# Reading a minibinder's interface with a PaaI family thioesterase

The binder covers a stretch of β-sheet and its adjoining loops on a PaaI family thioesterase from Pseudomonadota. This surface mixes nonpolar side chains with polar and charged ones.

Target sequence: MDQPSVREAEWLAQGYVLWKGSGRFVPAIARVFQRTEDSLRHFRIELRDEHSNGAGRVHGGFISTLADIWLAGALADRLPADARFVTASLQVDFLEALWPGDWIESSIDWCRPGKRLCQVAGRMRSAERDVVAMRAVFSILSPARQGVARDGVRKG

Starting minibinder, 73 residues: HRRLRRFTVVHVRTLPAAGAAAADGGPRPRPTFAHTYRLEDEEDDDDALRDVQGVAEMLRASFGVPVTVTEAR

The two are predicted to dock like this:
């Protein structure tokens, strides 16, 4: 890991670790930190100049990407490890402007896995203030039963 | 047998205050939000309906507004 900022070093001391994500997109654009508490992941990020829009505020699309991956991460903690799902809908309310140098963390208020659709809702917070309200519906793609039938090497 | 079912979830929402009053000072329109889910059920199964009702419950709790669920024929 490149040298952490002062804030990132404090998070490391609190048991956060750099999150590698699933795939290449998130690590290419963000240094997300994670910690698991009560079987749910909690995420943090320090916002940087490269996350800015043309007006110098943090880009709403970047915040929306964080919302998608953070809500998905929380859902993944409540599903079997081989479960696959995709975002069916994402709603993000930007309650306060965010600037480079700010930091945010996830707070999950609602996580209900279903057989076809899963519902997750929460907030992003900065210094105990709600800065984003977010919610998503995820659609389940593949039952574990189908994977077993295709593999043929699993015990039946 | 599986069957495709289509559910539409609809609600009206006051958007967060961003200083966005209408330019003439008139009342702000109240946007309608709608999303249609296409889901498969087994013939005698209502798991898809139950999950869509859960989505509506989440939205009611999140926004404090009525949420309707309608199934397309």

All structures and effects of edits here are computed predictions, not measurements. Each design is built on and compared with the working design, the best so far. Target residues are labelled as such, and all others belong to the binder.

## Design 1

Q: Does D51Y/F63Y reduce the binder's predicted hold on the target?

A: Yes, the predicted hold is greatly reduced. In the helix, D51 hydrogen-bonds to the backbone of target K115, R116 and L117, while F63 rests against target Q91 and R135. The variant cannot be placed reliably. Tyrosine probably cannot mimic a compact carboxylate gripping backbone, though either edit could be responsible.

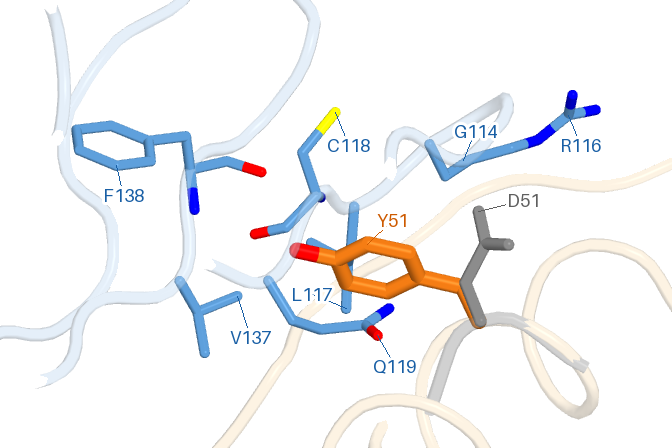
D51Y laid onto the earlier pose, with the old side chain gray, the new one orange and target residues, including G114, R116 and L117, blue. In every panel, a dashed line is a polar contact in that particular model; some don't hold up in repeat predictions, and the text doesn't count them.

## Design 2

Q: Suppose Y37S were present. Would this be a poorer binder?

A: Yes, a far poorer one is predicted. Y37, on the second strand, hydrogen-bonds to target S89 and lies against target L117 and V137. With serine, no dependable pose emerges. It is probably too short to cover that nonpolar pair.

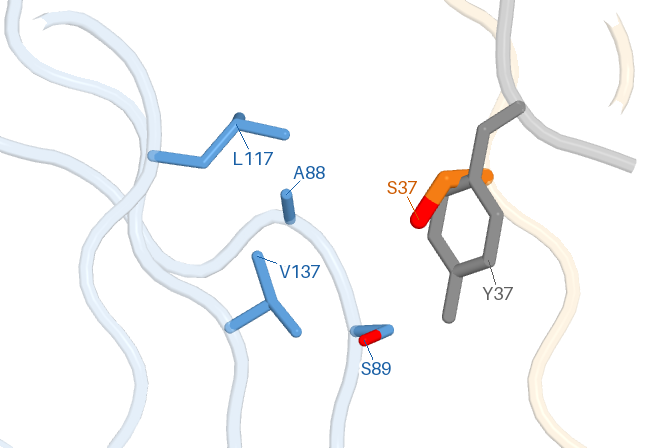
Y37S beside target A88, S89, L117 and V137.

## Design 3

Q: What happens to binding if Y37M is introduced?

A: Predicted binding decreases sharply, and the binder's placement becomes uncertain. Methionine is nonpolar, like target L117 and V137, but lacks tyrosine's ring and hydroxyl. This suggests that a greasy side chain alone is not enough.

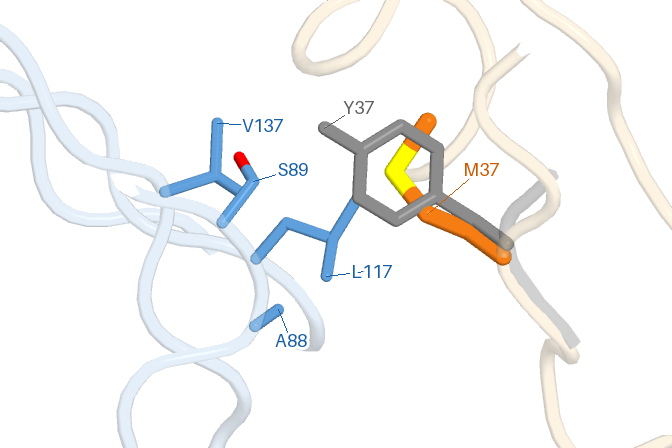
Y37M laid onto the earlier pose near target S89, L117 and V137.

## Design 4

Q: Does the D41R/F63Y variant gain or lose affinity?

A: It loses much of its predicted affinity. D41, on the second strand, only grazes target R116, and F63 lies against target Q91 and R135. The new contacts cannot be trusted. Arginine might repel target R116, but this pair does not isolate that effect.

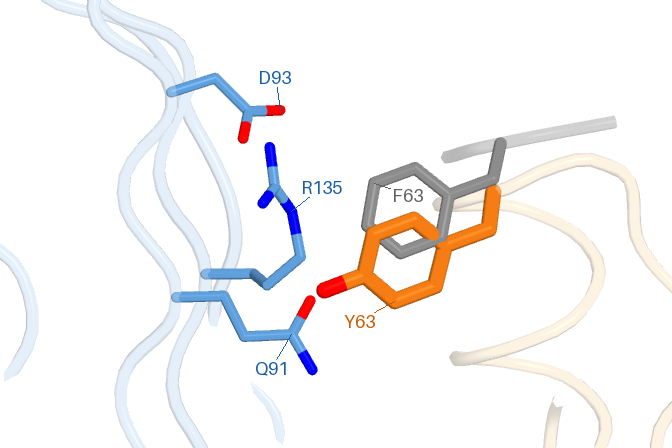
F63Y laid onto the earlier pose near target Q91, D93 and R135.

## Design 5

Q: Does M58Y/S62E loosen the binder's hold?

A: Yes, the modelled hold is far weaker. From the helix, M58 nestles among target W110, Q119, V120, A121 and R135, while S62 just brushes target R135. The variant finds no convincing pose. A rigid ring may not fit where flexible methionine does, though S62E could contribute.

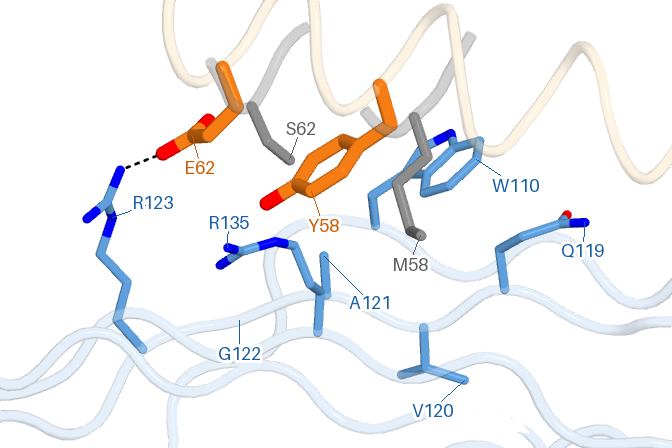
M58Y/S62E with target W110, Q119, A121 and R135.

## Design 6

Q: With L39E/V55L in place, would the binder be poorer?

A: Yes, it is predicted to be much poorer. L39 on the second strand touches target L117, and V55 in the helix meets target Q119 and V137. The new arrangement is unclear. A charge beside target leucine and crowding at position 55 are both plausible costs.

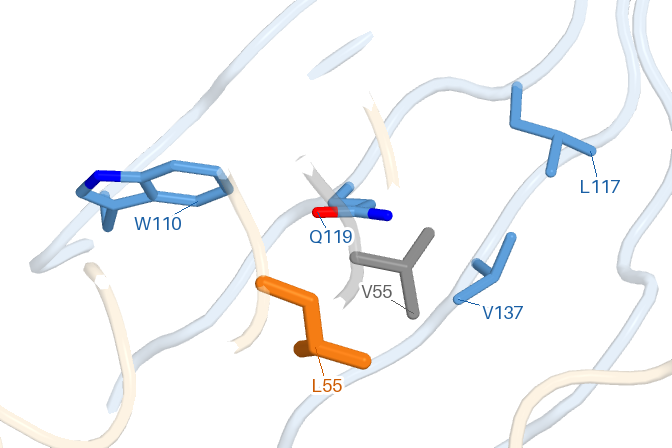
V55L near target W110, L117, Q119 and V137.

## Design 7

Q: How does binding respond to Y37F/L39D?

A: Computed binding drops steeply. Both original residues contact target L117, and the variant has no reliable pose. Phenylalanine keeps the ring but drops the hydroxyl that likely bonds to target S89, while aspartate brings charge to a nonpolar contact. Either could matter.

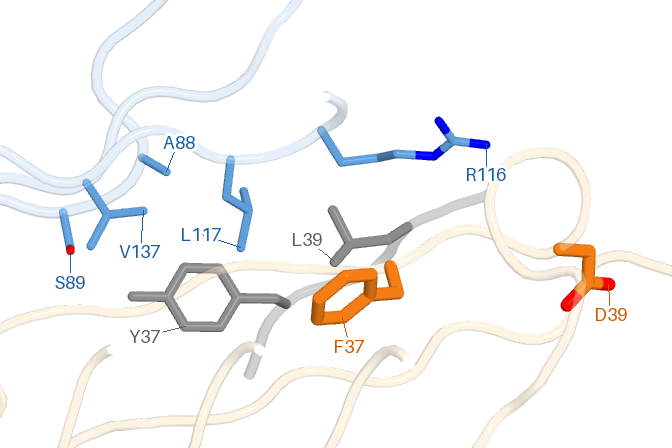
Y37F/L39D laid onto the earlier pose near target S89, R116, L117 and V137.

## Design 8

Q: Is affinity gained or lost with E40Q/L59I?

A: Predicted affinity falls. E40 on the second strand makes a backbone hydrogen bond with target R116, and L59 in the helix leans on target R135. The variant's placement is uncertain. Glutamine could keep a backbone bond, so the cost may lie in the lost charge or isoleucine's branched shape.

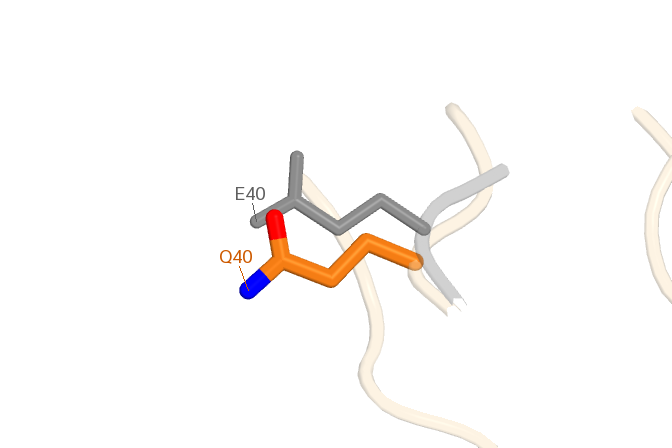
E40Q, with no target residue close enough to be drawn.

## Design 9

Q: Does Y37L/F63I weaken the hold on the target?

A: Yes, the predicted hold weakens greatly, leaving no trustworthy pose. The edits remove one ring from target L117 and V137 and another from target Q91 and R135. The result fits a need for tyrosine at position 37, although F63I may add to the loss.

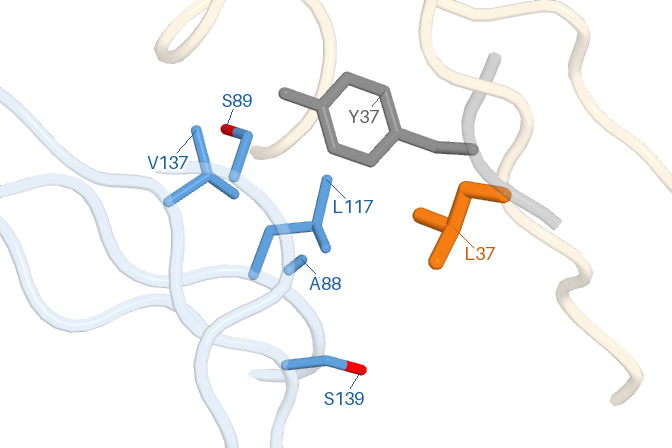
Y37L near target S89, L117, V137 and S139.

## Design 10

Q: Suppose F63Y were the only edit. Would the binder be poorer?

A: Yes, a poorer one is predicted. F63 lies against target Q91 and R135. Tyrosine hydrogen-bonds to both and still rests on the arginine, so the contacts do not explain the loss. Perhaps the new bonds fail to repay the cost of taking the hydroxyl out of water.

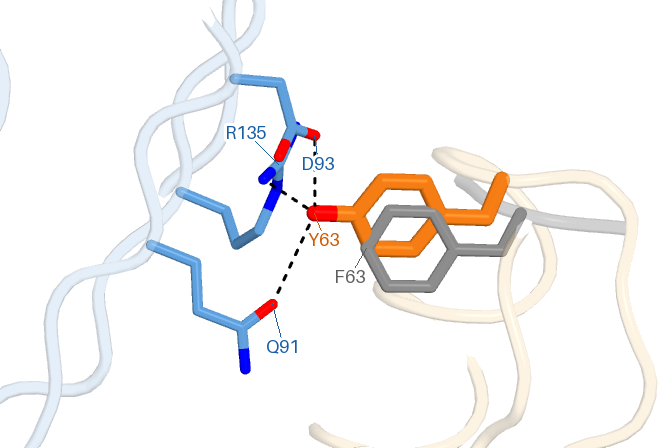
F63Y beside target Q91, D93 and R135.

## Design 11

Q: What does introducing H35Q do to binding?

A: Predicted binding increases. H35, on the second strand, scarcely reaches target A88 and S89, whereas glutamine settles against target S89. Its flexible, polar side chain may suit this spot better than a rigid ring. H35Q is carried into the working design.

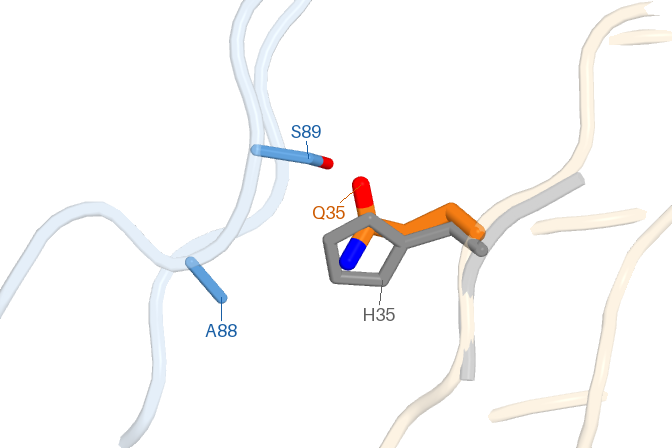
H35Q beside target A88 and S89.

## Design 12

Q: Does the G54E/F63N variant gain affinity or lose it?

A: It loses a great deal of predicted affinity. G54 in the helix lightly touches target W110, R112 and Q119, and F63 rests on target R135. No clear pose remains. There may be no room for glutamate despite the nearby positive charge, or the missing ring may be the cost.

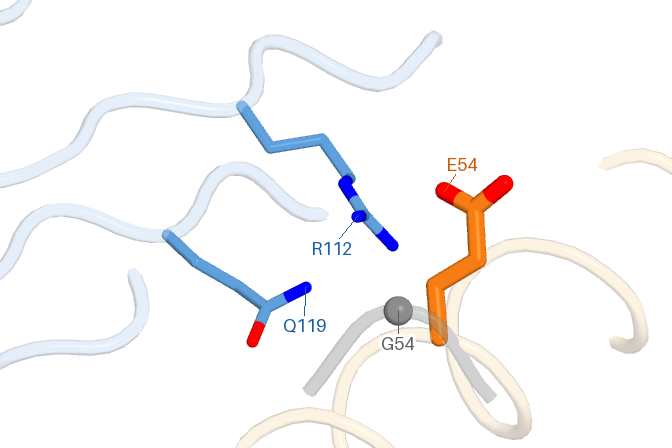
G54E near target R112 and Q119.

## Design 13

Q: Does M58Y/L59Y reduce how well the binder holds on?

A: Yes, the computed hold is much reduced. M58 fills the site around target W110 and A121, while L59 now only skims target R135. The variant cannot be positioned with confidence. Adjacent tyrosines may crowd the helix off the sheet, but neither is tested alone.

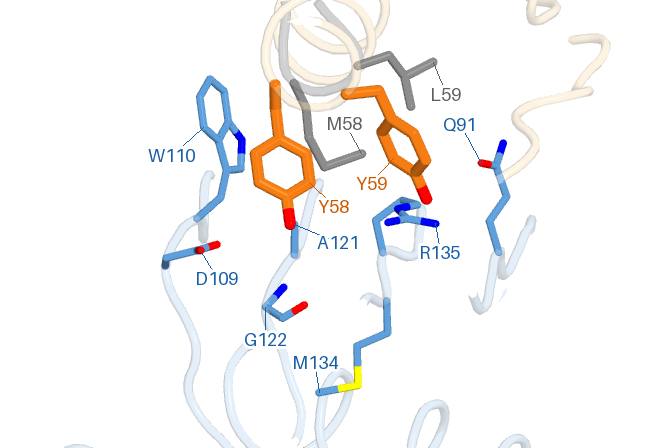
M58Y/L59Y laid onto the earlier pose near target Q91, W110, A121 and R135.

## Design 14

Q: If H11Y/L39I were present, would this become a poorer binder?

A: No, a better one is predicted. On the first strand, H11 hardly meets target Q91, but tyrosine hydrogen-bonds to it, plausibly through its longer reach. Isoleucine keeps leucine's contacts with target R116 and L117, and Y37 gains packing against target S89. Neither edit can be credited alone, and both join H35Q in the working design.

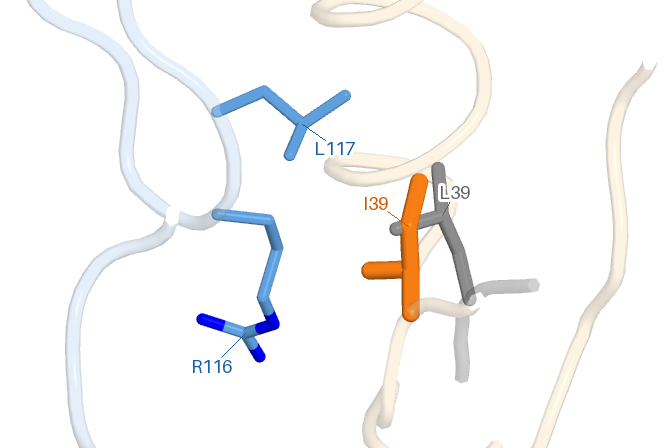
L39I beside target R116 and L117.

## Design 15

Q: What happens to binding with E40Q/D51H?

A: Predicted binding decreases greatly, and the pose becomes unreliable. E40 has a backbone bond with target R116, and D51 bonds to the backbone of target K115, R116 and L117. Aspartate is well suited to gathering backbone NH groups, so its loss is the likelier cause, though E40Q may contribute.

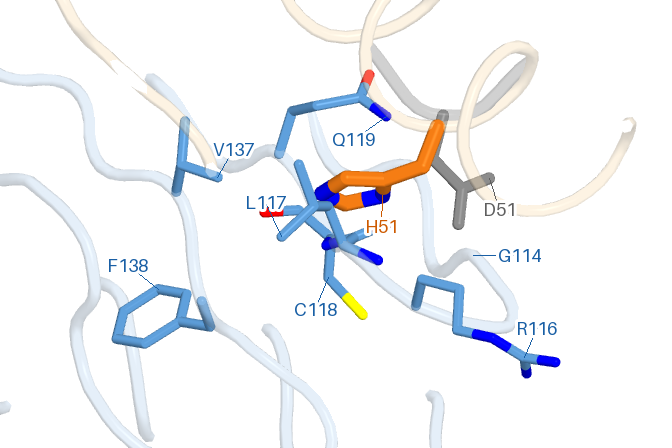
D51H laid onto the earlier pose near target G114, R116, L117 and Q119.

## Design 16

Q: Does R13I bring a gain or a loss of affinity?

A: A large loss is predicted. R13, in a loop, forms a salt bridge with target D93 despite lying near positive target R135. Isoleucine makes no lasting contact, and P16 loses its contact with target D93, although D51 gains a backbone hydrogen bond with target Q119. The salt bridge probably anchors the binder's loop.

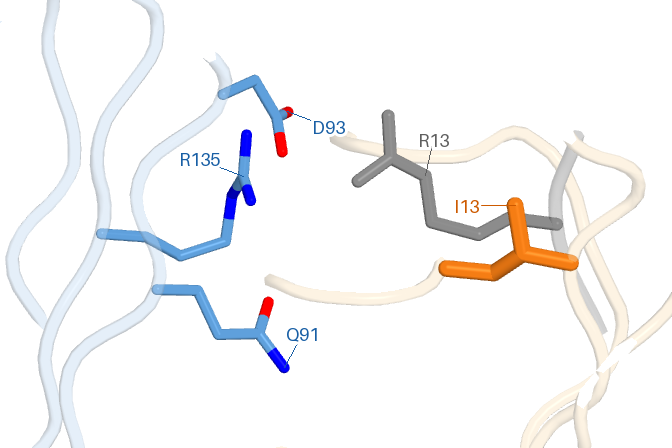
R13I near target Q91, D93 and R135.

## Design 17

Q: Does V55H/F63D lessen the binder's hold?

A: Yes, the predicted hold is reduced. Histidine keeps valine's contacts with target Q119 and V137. Aspartate stays against target R135 and adds a salt bridge to it, but sits near negative target D93. Among other shifts, D45 pairs with target R116, while Q35 loses its packing on target S89 and Y37 on target A88. Repulsion and poorer packing may outweigh the new salt bridges.

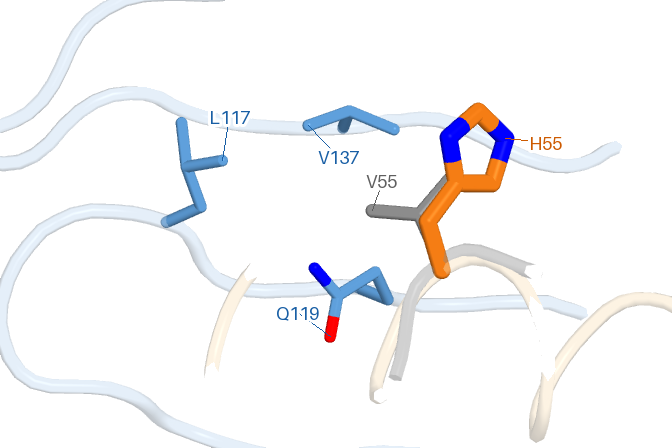
V55H beside target L117, Q119 and V137.

## Design 18

Q: Suppose the binder carried E40Y. Would it be poorer?

A: No, it is predicted to be about as good as before. Tyrosine keeps the backbone hydrogen bond with target R116, which probably explains why so different a side chain is tolerated. R2 trades proximity to target R116 for another like charge, target R145. The edit is not carried forward.

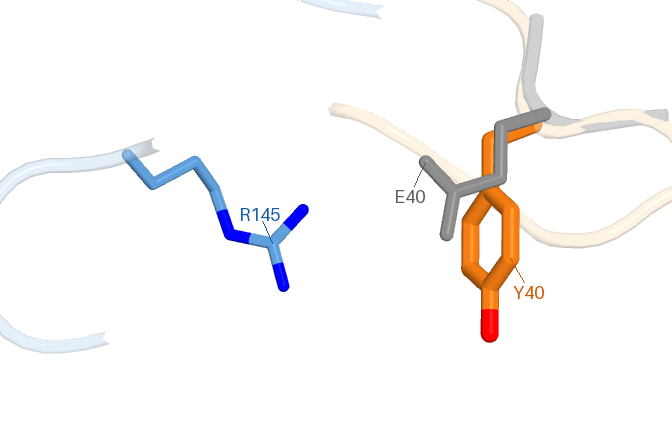
E40Y near target R145.

## Design 19

Q: How does binding change when R2S/Y37E is introduced?

A: Predicted binding falls sharply, with no credible pose. R2S removes a first-strand positive charge near target R116, which in principle should ease repulsion. The likelier culprit is Y37E, which puts a charge where tyrosine covers target A88, S89, L117 and V137.

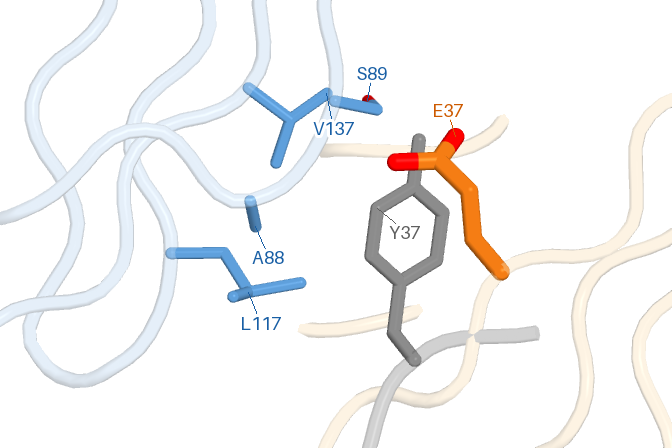
Y37E laid onto the earlier pose near target A88, S89, L117 and V137.

## The best design

Design 14, carrying H11Y/H35Q/L39I, is the best overall. It is predicted to bind far better than the starting design, and its interface is modelled with confidence.

Final sequence: HRRLRRFTVVYVRTLPAAGAAAADGGPRPRPTFAQTYRIEDEEDDDDALRDVQGVAEMLRASFGVPVTVTEAR

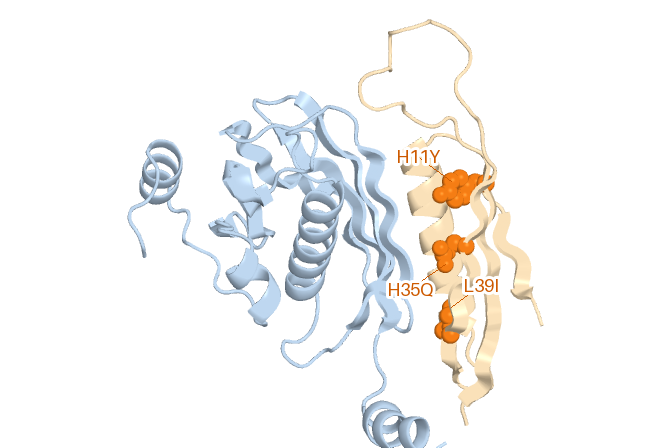
The final complex, with the target pale blue, the binder pale orange and the side chains changed by H11Y/H35Q/L39I as orange spheres.

## What this target wants from a binder

The predictions favor tyrosine at position 37, covering target L117 and V137 and bonding to target S89. They also favor arginine at 13 for target D93, phenylalanine at 63 against target R135, and glutamine at 35 against target S89. Single edits support each of these.

Paired edits suggest, less firmly, aspartate at 51 for the backbone of target K115 to L117, methionine at 58 beside target W110, and tyrosine at 11 for target Q91. They also point to a nonpolar residue such as isoleucine at 39, glycine at 54 and valine at 55. Position 40 bonds through backbone and tolerates tyrosine.

The predictions disfavor acidic residues facing target L117 from the second strand, and extra bulk on the helix face. Added polar contacts are no guarantee of improvement, as the variants at position 63 show.